Side-chain swaps in a minibinder against a Uma2 family endonuclease

The binder covered a surface near the N-terminus of a Uma2 family endonuclease from a Gammaproteobacteria bacterium, made up of a short helix and the loops on either side. Charged side chains there surrounded a few hydrophobic ones.

Target sequence: MEERARYQLDRKITVDEFQRLGREGFFPEDARLELVDGEVREMTPVGPVHAGIVDRITEALMRRLIDTHRIRVQNPIDLDARNEPQPDIVVAKRLPELDHRHPNPPDVLLAIEVSDSTLRQDRRQKIPRYARAGIPESWIIDVGRRRIHIFTDPAGITYQSETAHALGDTIESPTIRALRVPASEILPRD

Starting binder, 93 residues: GMTDKDYAQWGKELKTYVEDMKKNPKILAMIRADGVDPDDFFSNLEDFIKRMLRAKVSRREFVKEARKFIKREGLSQLAVANVLRRLVVGEPN

This is the structural model for those sequences.
């Protein structure tokens, strides 16, 4: 109860303010935080199923893209002046400047979210945020239904195309030609 | 490390932030809601700031010590967070 009040500010803040507060020790060192529409949100600790799928995706991406792309795992991106979320996985261009700053929308090719119990919120809140920022492709890994949803063609707050893929399918990224992954590498069998 | 010029500039920033808080109805209401007199609080805060600047504390150490100080003055966690935020980033322009 009192820990959450530490982040409840009386106004929305910018990414610049959020980063300065972090650097100067305003937030607890062990807190996993993101900035969403100017509000500081504490991220829920990931469970083992969620983490295992993130591991699987990370391995699959590294085998195919390590030499050509930058891969961020549960690290921030700067979408705009009031939004610094932490997607589960981001594939970005391999740019030297990413050693010194977080990726912004022109750097990002793909954002991936693993939805263990949060599918409705992820589809209603995260996906539109990525679309508004112009991120060309987003994935939701629906753990419960064992489906991978791929969103492309952002326009405003929506993606114009959505496809769904099952465990027996091969995922082919429309944005990243080298990214062709059997769904069984991402989703565990029962 | 911060130079003497850096501390002089920071001292000017902190003075501005405190003066802005004295004029902010939301901050005054938070302080009063916790049973604390705003004039006493700000007088004590200004003395605290002088001590920290004379001790040439780092910005991170200042935030750590300021949080302790504001809590000891009797403010709730909500008021502590919002006073402390203003000591770091000020009011928006």
């Amino acid at each position: 109860m009192e820990e959450r009040a530490r982040y409840q500010l009386d106004r929305k803040i910018t990414v610049d303010e959020f980063q300065r507060l972090g650097r100067e020790g305003f937030f607890p060192e062990d807190a996993r935080l993101e900035l969403v529409d100017g509000e500081v949100r504490e991220m829920t600790p990931v469970g083992p199923v969620h983490a295992g799928i993130v591991d699987r995706i990370t391995e699959a991406l590294m085998r195919r893209l390590i030499d050509t792309h930058r891969i961020r795992v549960q690290n921030p991106i700067d979408l705009d002046a009031r939004n610094e979320p932490q997607p589960d996985i981001v594939v970005a261009k391999r740019l030297p400047e990413l050693d010194h700053r977080h990726p912004n929308p022109p750097d990002v090719l793909l954002a991936i979210e693993v939805s263990d119990s949060t599918l409705r919120q992820d589809r209603r809140q995260k996906i539109p945020r990525y679309a508004r920022a112009g991120i060309p492709e987003s994935w939701i890994i629906d753990v419960g239904r064992r489906r991978i949803h791929i969103f492309t063609d952002p326009a405003g707050i929506t993606y114009q195309s959505e496809t769904a893929h099952a465990l027996g399918d091969t995922i082919e990224s429309p944005t990243i030609r080298a990214l062709r992954v059997p769904a069984s590498e991402i989703l565990p069998r029962d | 490390g911060m130079t003497d010029k850096d501390y002089a500039q920071w001292g000017k920033e902190l003075k501005t932030y405190v003066e802005d808080m004295k004029k902010n109805p939301k901050i005054l209401a938070m302080i009063r809601a916790d049973g604390v007199d705003p004039d006493d609080f700000f007088s004590n805060l200004e003395d605290f700031i002088k001590r920290m600047l004379r001790a040439k504390v780092s910005r991170r150490e200042f935030v750590k010590e300021a949080r302790k100080f504001i809590k000891r003055e009797g403010l709730s966690q909500l008021a502590v967070a919002n006073v402390l935020r203003r000591l770091v980033v000020g009011e928006p322009n």

All structures and binding effects below were predicted by computation, and none was measured. Each round made one swap in the reference, the best design so far, and was compared with it.

Round 1. Q77→K, in binder helix 5, was predicted to be tolerated, with affinity about unchanged. Q77 had rested against target A5 and R6, whereas lysine made no lasting contact. That contact seemed dispensable, and the reference kept Q77.

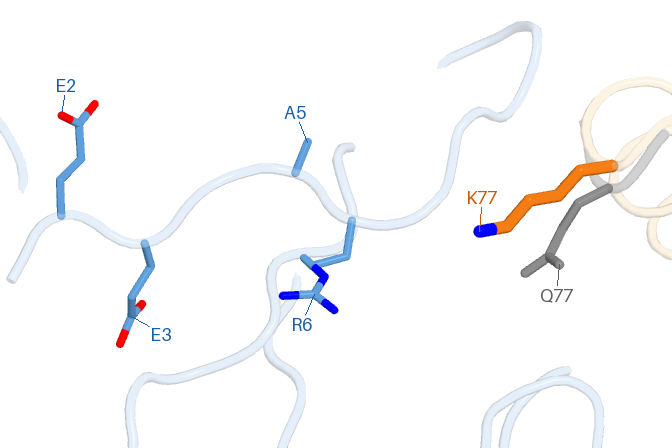
Q77→K beside target A5 and R6, with the old side chain in gray, the new one in orange and target residues in blue. The close-ups each come from a single predicted structure, whose polar contacts are dashed; a bond that most other predictions lack is treated as absent in the text.

Round 2. With N82→H in helix 5, predicted affinity decreased sharply. N82 had hydrogen-bonded to the backbone of target Q8 and D10 while touching L9 and D10. The variant could not be placed reliably on the target. A small amide can both donate and accept hydrogen bonds, and the bulkier ring probably could not match its geometry.

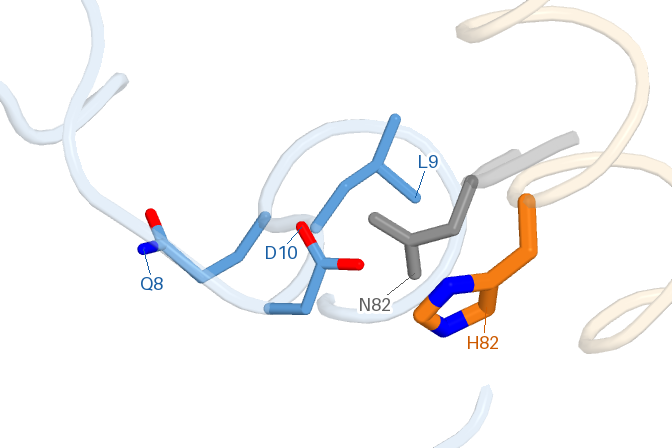
N82→H with target Q8, L9 and D10.

Round 3. Y17→H, in helix 1, was predicted to be severely damaging. Y17 had only grazed target R20, yet the variant had no dependable binding mode. So faint a contact did not explain the loss; the tyrosine may have supported the binder's own fold.

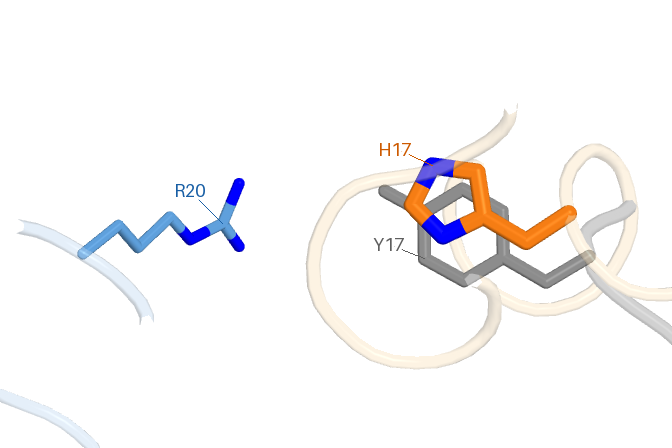
Y17→H near target R20.

Round 4. A81→D in helix 5 increased predicted affinity and was carried into the reference. Alanine had touched target R6, while aspartate instead hydrogen-bonded to the backbone of target Q8, plausibly anchoring that loop better. Elsewhere, binder R60 gained a hydrogen bond to the backbone of target G22, and binder Q77 lost touch with target A5.

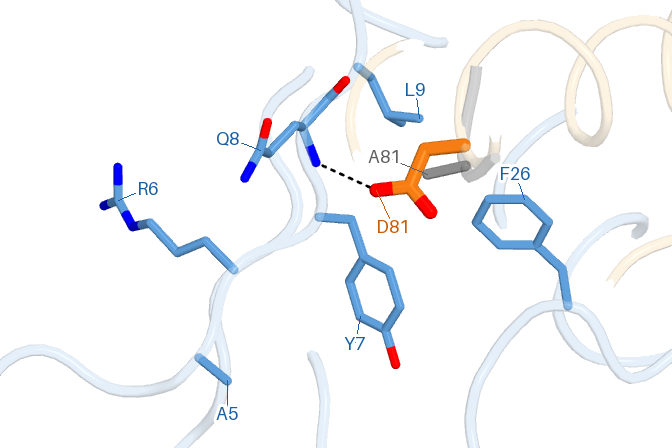
A81→D with target R6, Q8 and their neighbours.

Round 5. L84→W, also in helix 5, brought a large decrease in predicted affinity. L84 had lain against target F26, and with tryptophan the complex became too uncertain to interpret. The indole was probably too large for the space leucine had filled.

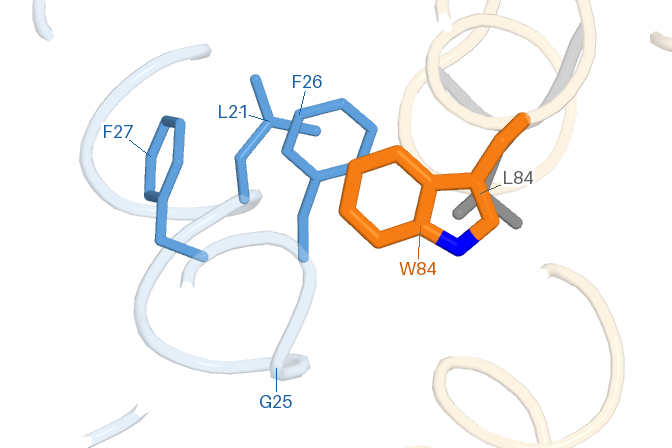
L84→W, with the variant overlaid on the earlier design's pose, near target L21, G25, F26 and F27.

Round 6. D81→L was predicted to be advantageous, and this design became the reference. In place of aspartate's backbone hydrogen bond, leucine nestled against target R6, Y7, Q8, L9 and F26. Binder K26 gained a hydrogen bond to the backbone of target D10, and the backbone of binder G90 gained one to target R11, while binder R60 lost its bond to target G22. Covering this partly hydrophobic patch appeared to be worth more than the polar link.

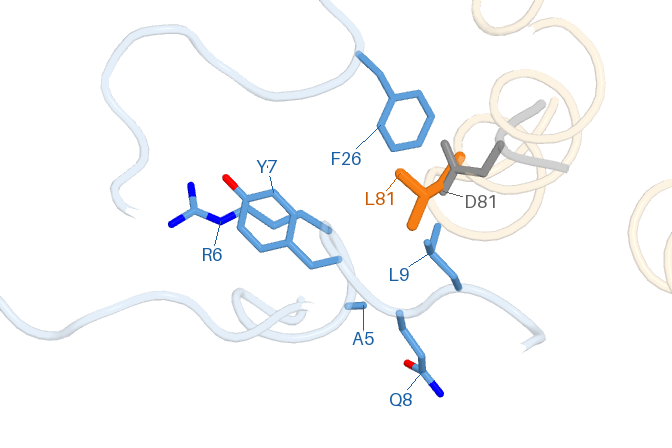
D81→L among target R6, Y7, Q8, L9 and F26.

Round 7. Predicted affinity fell steeply with V88→L in helix 5. V88 had touched target L21 and E24, with its backbone hydrogen-bonded to target R20. Leucine kept L21 and reached target F26 but gave up the other two. Binder R59 also lost its packing against target E24, and binder L81 drew away from target Q8 and L9. One extra carbon seemed enough to unseat the helix.

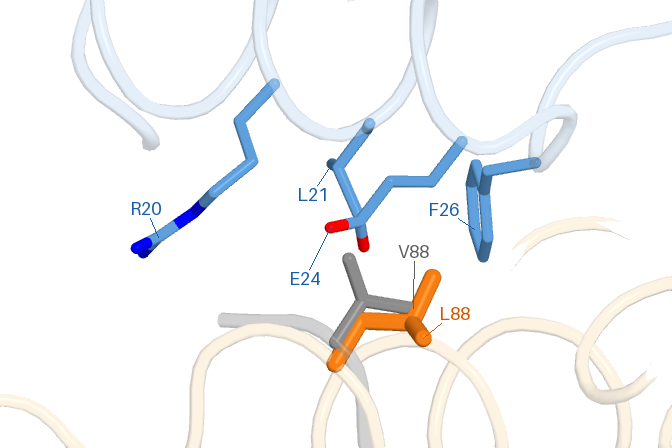
V88→L with target R20, L21, E24 and F26.

Round 8. L84→W, now made in the reference carrying L81, was again predicted to be very damaging. Leucine's contact with target F26 gave way to a complex with no trustworthy arrangement. The same result in both backgrounds supported a size limit here.

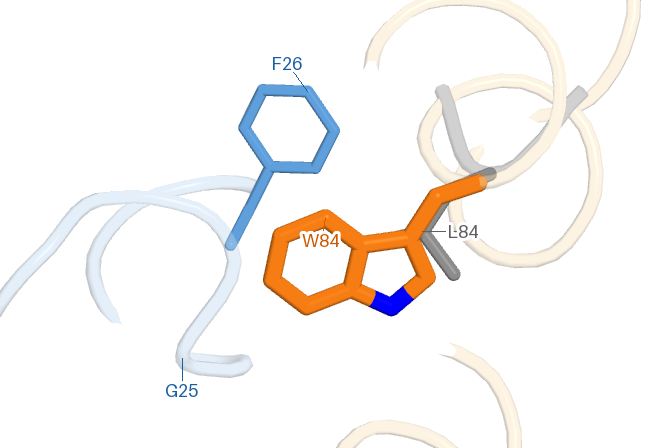
L84→W beside target G25 and F26.

Round 9. V89→W, near the end of helix 5, greatly decreased predicted affinity. Valine had sat against target E17, R20 and L21. Tryptophan left E17, added target E24 and F26, and hydrogen-bonded to E24. Binder V63 reached target G25 and F26, and binder Q77 met target R6. However, binder R59 lost its packing and salt bridge with target E24, and binder K26 lost its bond to target D10. The large ring apparently shifted the binder into a poorer fit despite the new contacts.

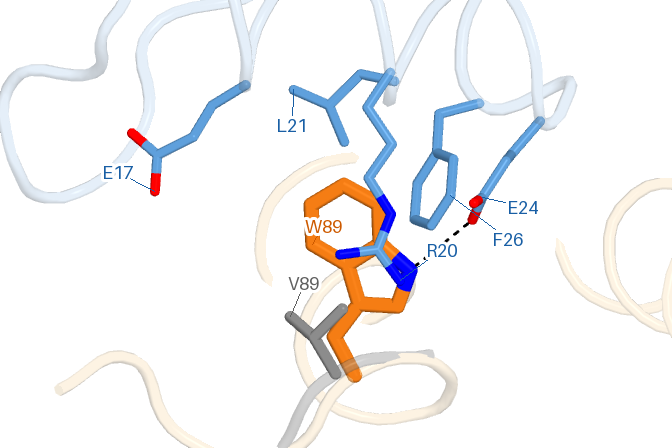
V89→W, with the old binder overlaid on the new pose, near target E17, R20, L21, E24 and F26.

Round 10. For R60→D, in helix 4, the prediction was a large loss of affinity. R60 had formed a salt bridge with target E29 and a hydrogen bond to the backbone of target R23, besides touching E24. Aspartate kept only the E24 contact. It was probably too short to reach the other partners, and it put negative charge near two glutamates.

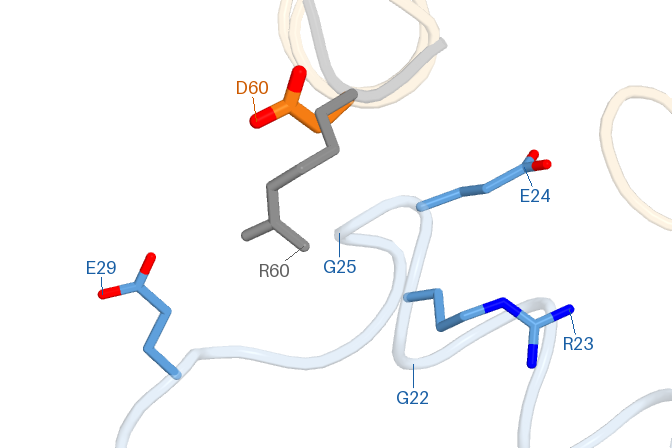
R60→D with target R23, E24 and E29.

Round 11. R85→E in helix 5 was predicted to be damaging. R85 had lain against target L9, R11, L21 and F26, pairing with D10 but bringing its positive charge close to R11. Glutamate kept the three hydrophobic partners and formed a salt bridge with R11 instead of D10. Meanwhile binder R86 came close to the like-charged target R11, and binder L81 lost target Q8, L9 and F26. A carboxylate among hydrophobic groups, together with the looser packing, may have outweighed the new pairing.

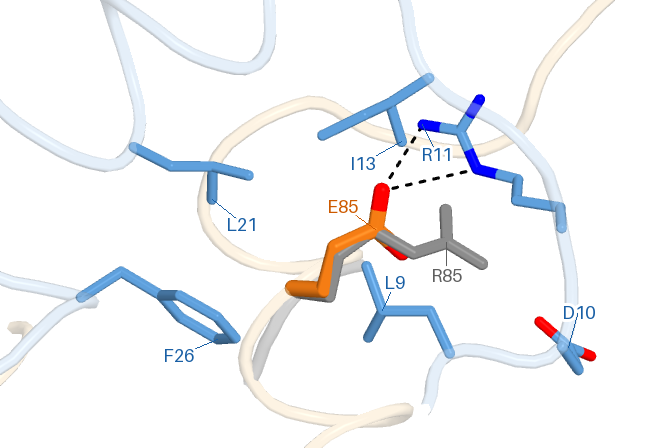
R85→E with target L9, D10, R11, L21 and F26.

Round 12. V88→H lowered predicted affinity drastically. The valine had been seated at target R20, L21 and E24, but no credible placement emerged for the histidine variant. Together with round 7, this suggested a tight site with little room beyond valine.

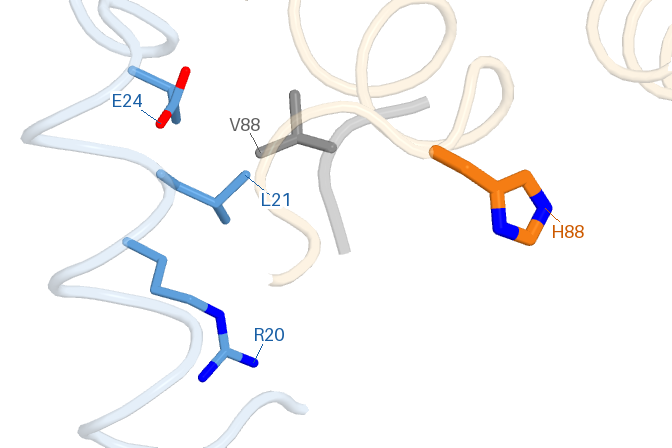
V88→H with target R20, L21 and E24.

Round 13. With L81→W, predicted affinity decreased. Tryptophan held on to target Y7, Q8 and F26 but lost R6 and L9, and the backbone of binder G90 no longer bonded to target R11. Leucine seemed to follow the shape of this patch better than a broad, flat ring could.

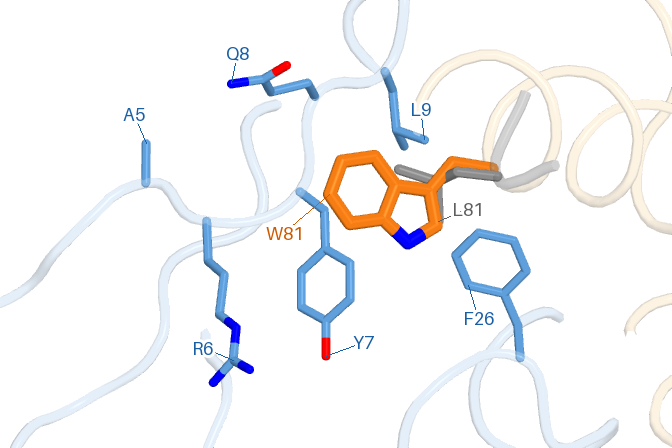
L81→W among target R6, Y7, Q8, L9 and F26.

Round 14. R85→M increased predicted affinity and joined L81 in the reference. Methionine preserved the packing against target L9, R11, L21 and F26, shedding both the salt bridge to D10 and the repulsion from R11. Binder R86 came near target R11, as in round 11, so that alone could not account for either result. The site appeared to prefer a flexible, uncharged chain to either charge.

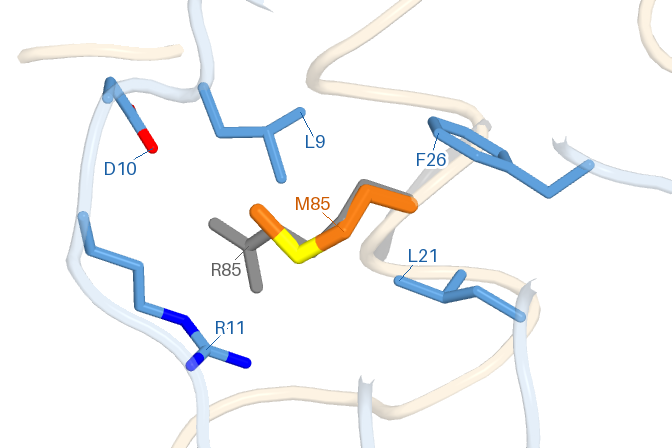
R85→M with target L9, D10, R11, L21 and F26.

Round 15. V89→F was predicted to be highly damaging. Phenylalanine touched the same target residues as valine, E17, R20 and L21, but contacts were lost elsewhere. Binder K26 lost its bond to target D10, binder R59 its salt bridge with target E24, and binder M85 its contact with target L21. As with tryptophan, extra bulk probably pried the surrounding interface apart.

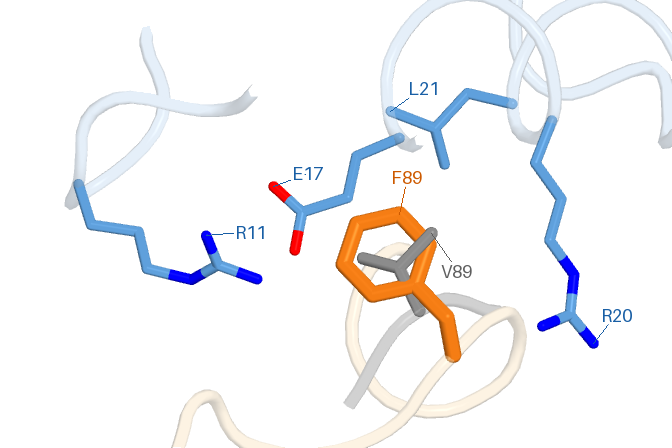
V89→F with target R11, E17, R20 and L21.

Round 16. M30→I, in helix 2, left predicted affinity essentially level. Methionine had leaned against target D10, which isoleucine only brushed. The contact seemed to matter little, and the reference kept M30.

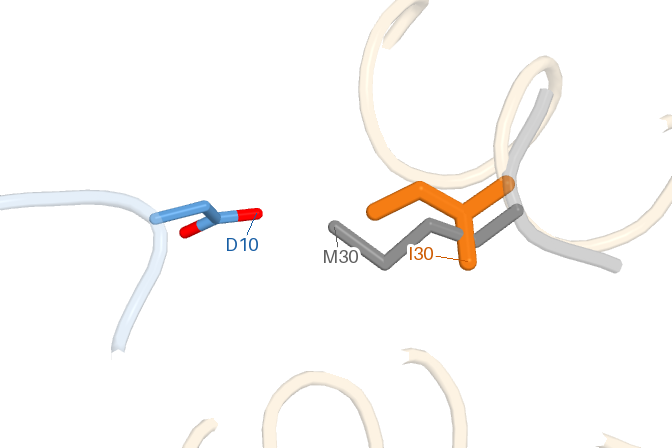
M30→I beside target D10.

The best design overall was the reference from round 14, carrying A81→L and R85→M. Its predicted affinity was far above that of the starting binder, and its interface was modelled with confidence.

Final binder: GMTDKDYAQWGKELKTYVEDMKKNPKILAMIRADGVDPDDFFSNLEDFIKRMLRAKVSRREFVKEARKFIKREGLSQLAVLNVLMRLVVGEPN

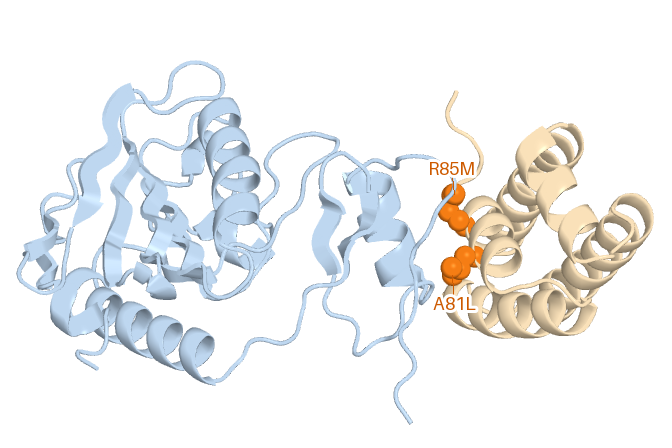
The whole final complex, with the target in pale blue, the binder in pale orange and the side chains that differ from the start as orange spheres.

Against this target, the predictions favored a closely fitted helix 5 laid over target L9, L21 and F26. On the binder, that meant uncharged methionine at 85, leucine at 84 and compact valines at 88 and 89. Leucine was also the best residue tried at 81, although the contacts it made when introduced were not clearly present in the final model. Among the polar positions, the predictions favored binder N82 for bonding to the backbone of target Q8 and D10, and binder R60 for reaching target E29 and the R23 backbone. Binder positions 30 and 77 each tolerated the one swap tried.

The predictions argued against tryptophan at binder positions 81 and 84, larger side chains at 88 and 89, acidic residues at 60 and 85, and histidine in place of N82 or Y17. Overall, they favored hydrophobic side chains sized to their sites, with the surrounding polar anchors left intact.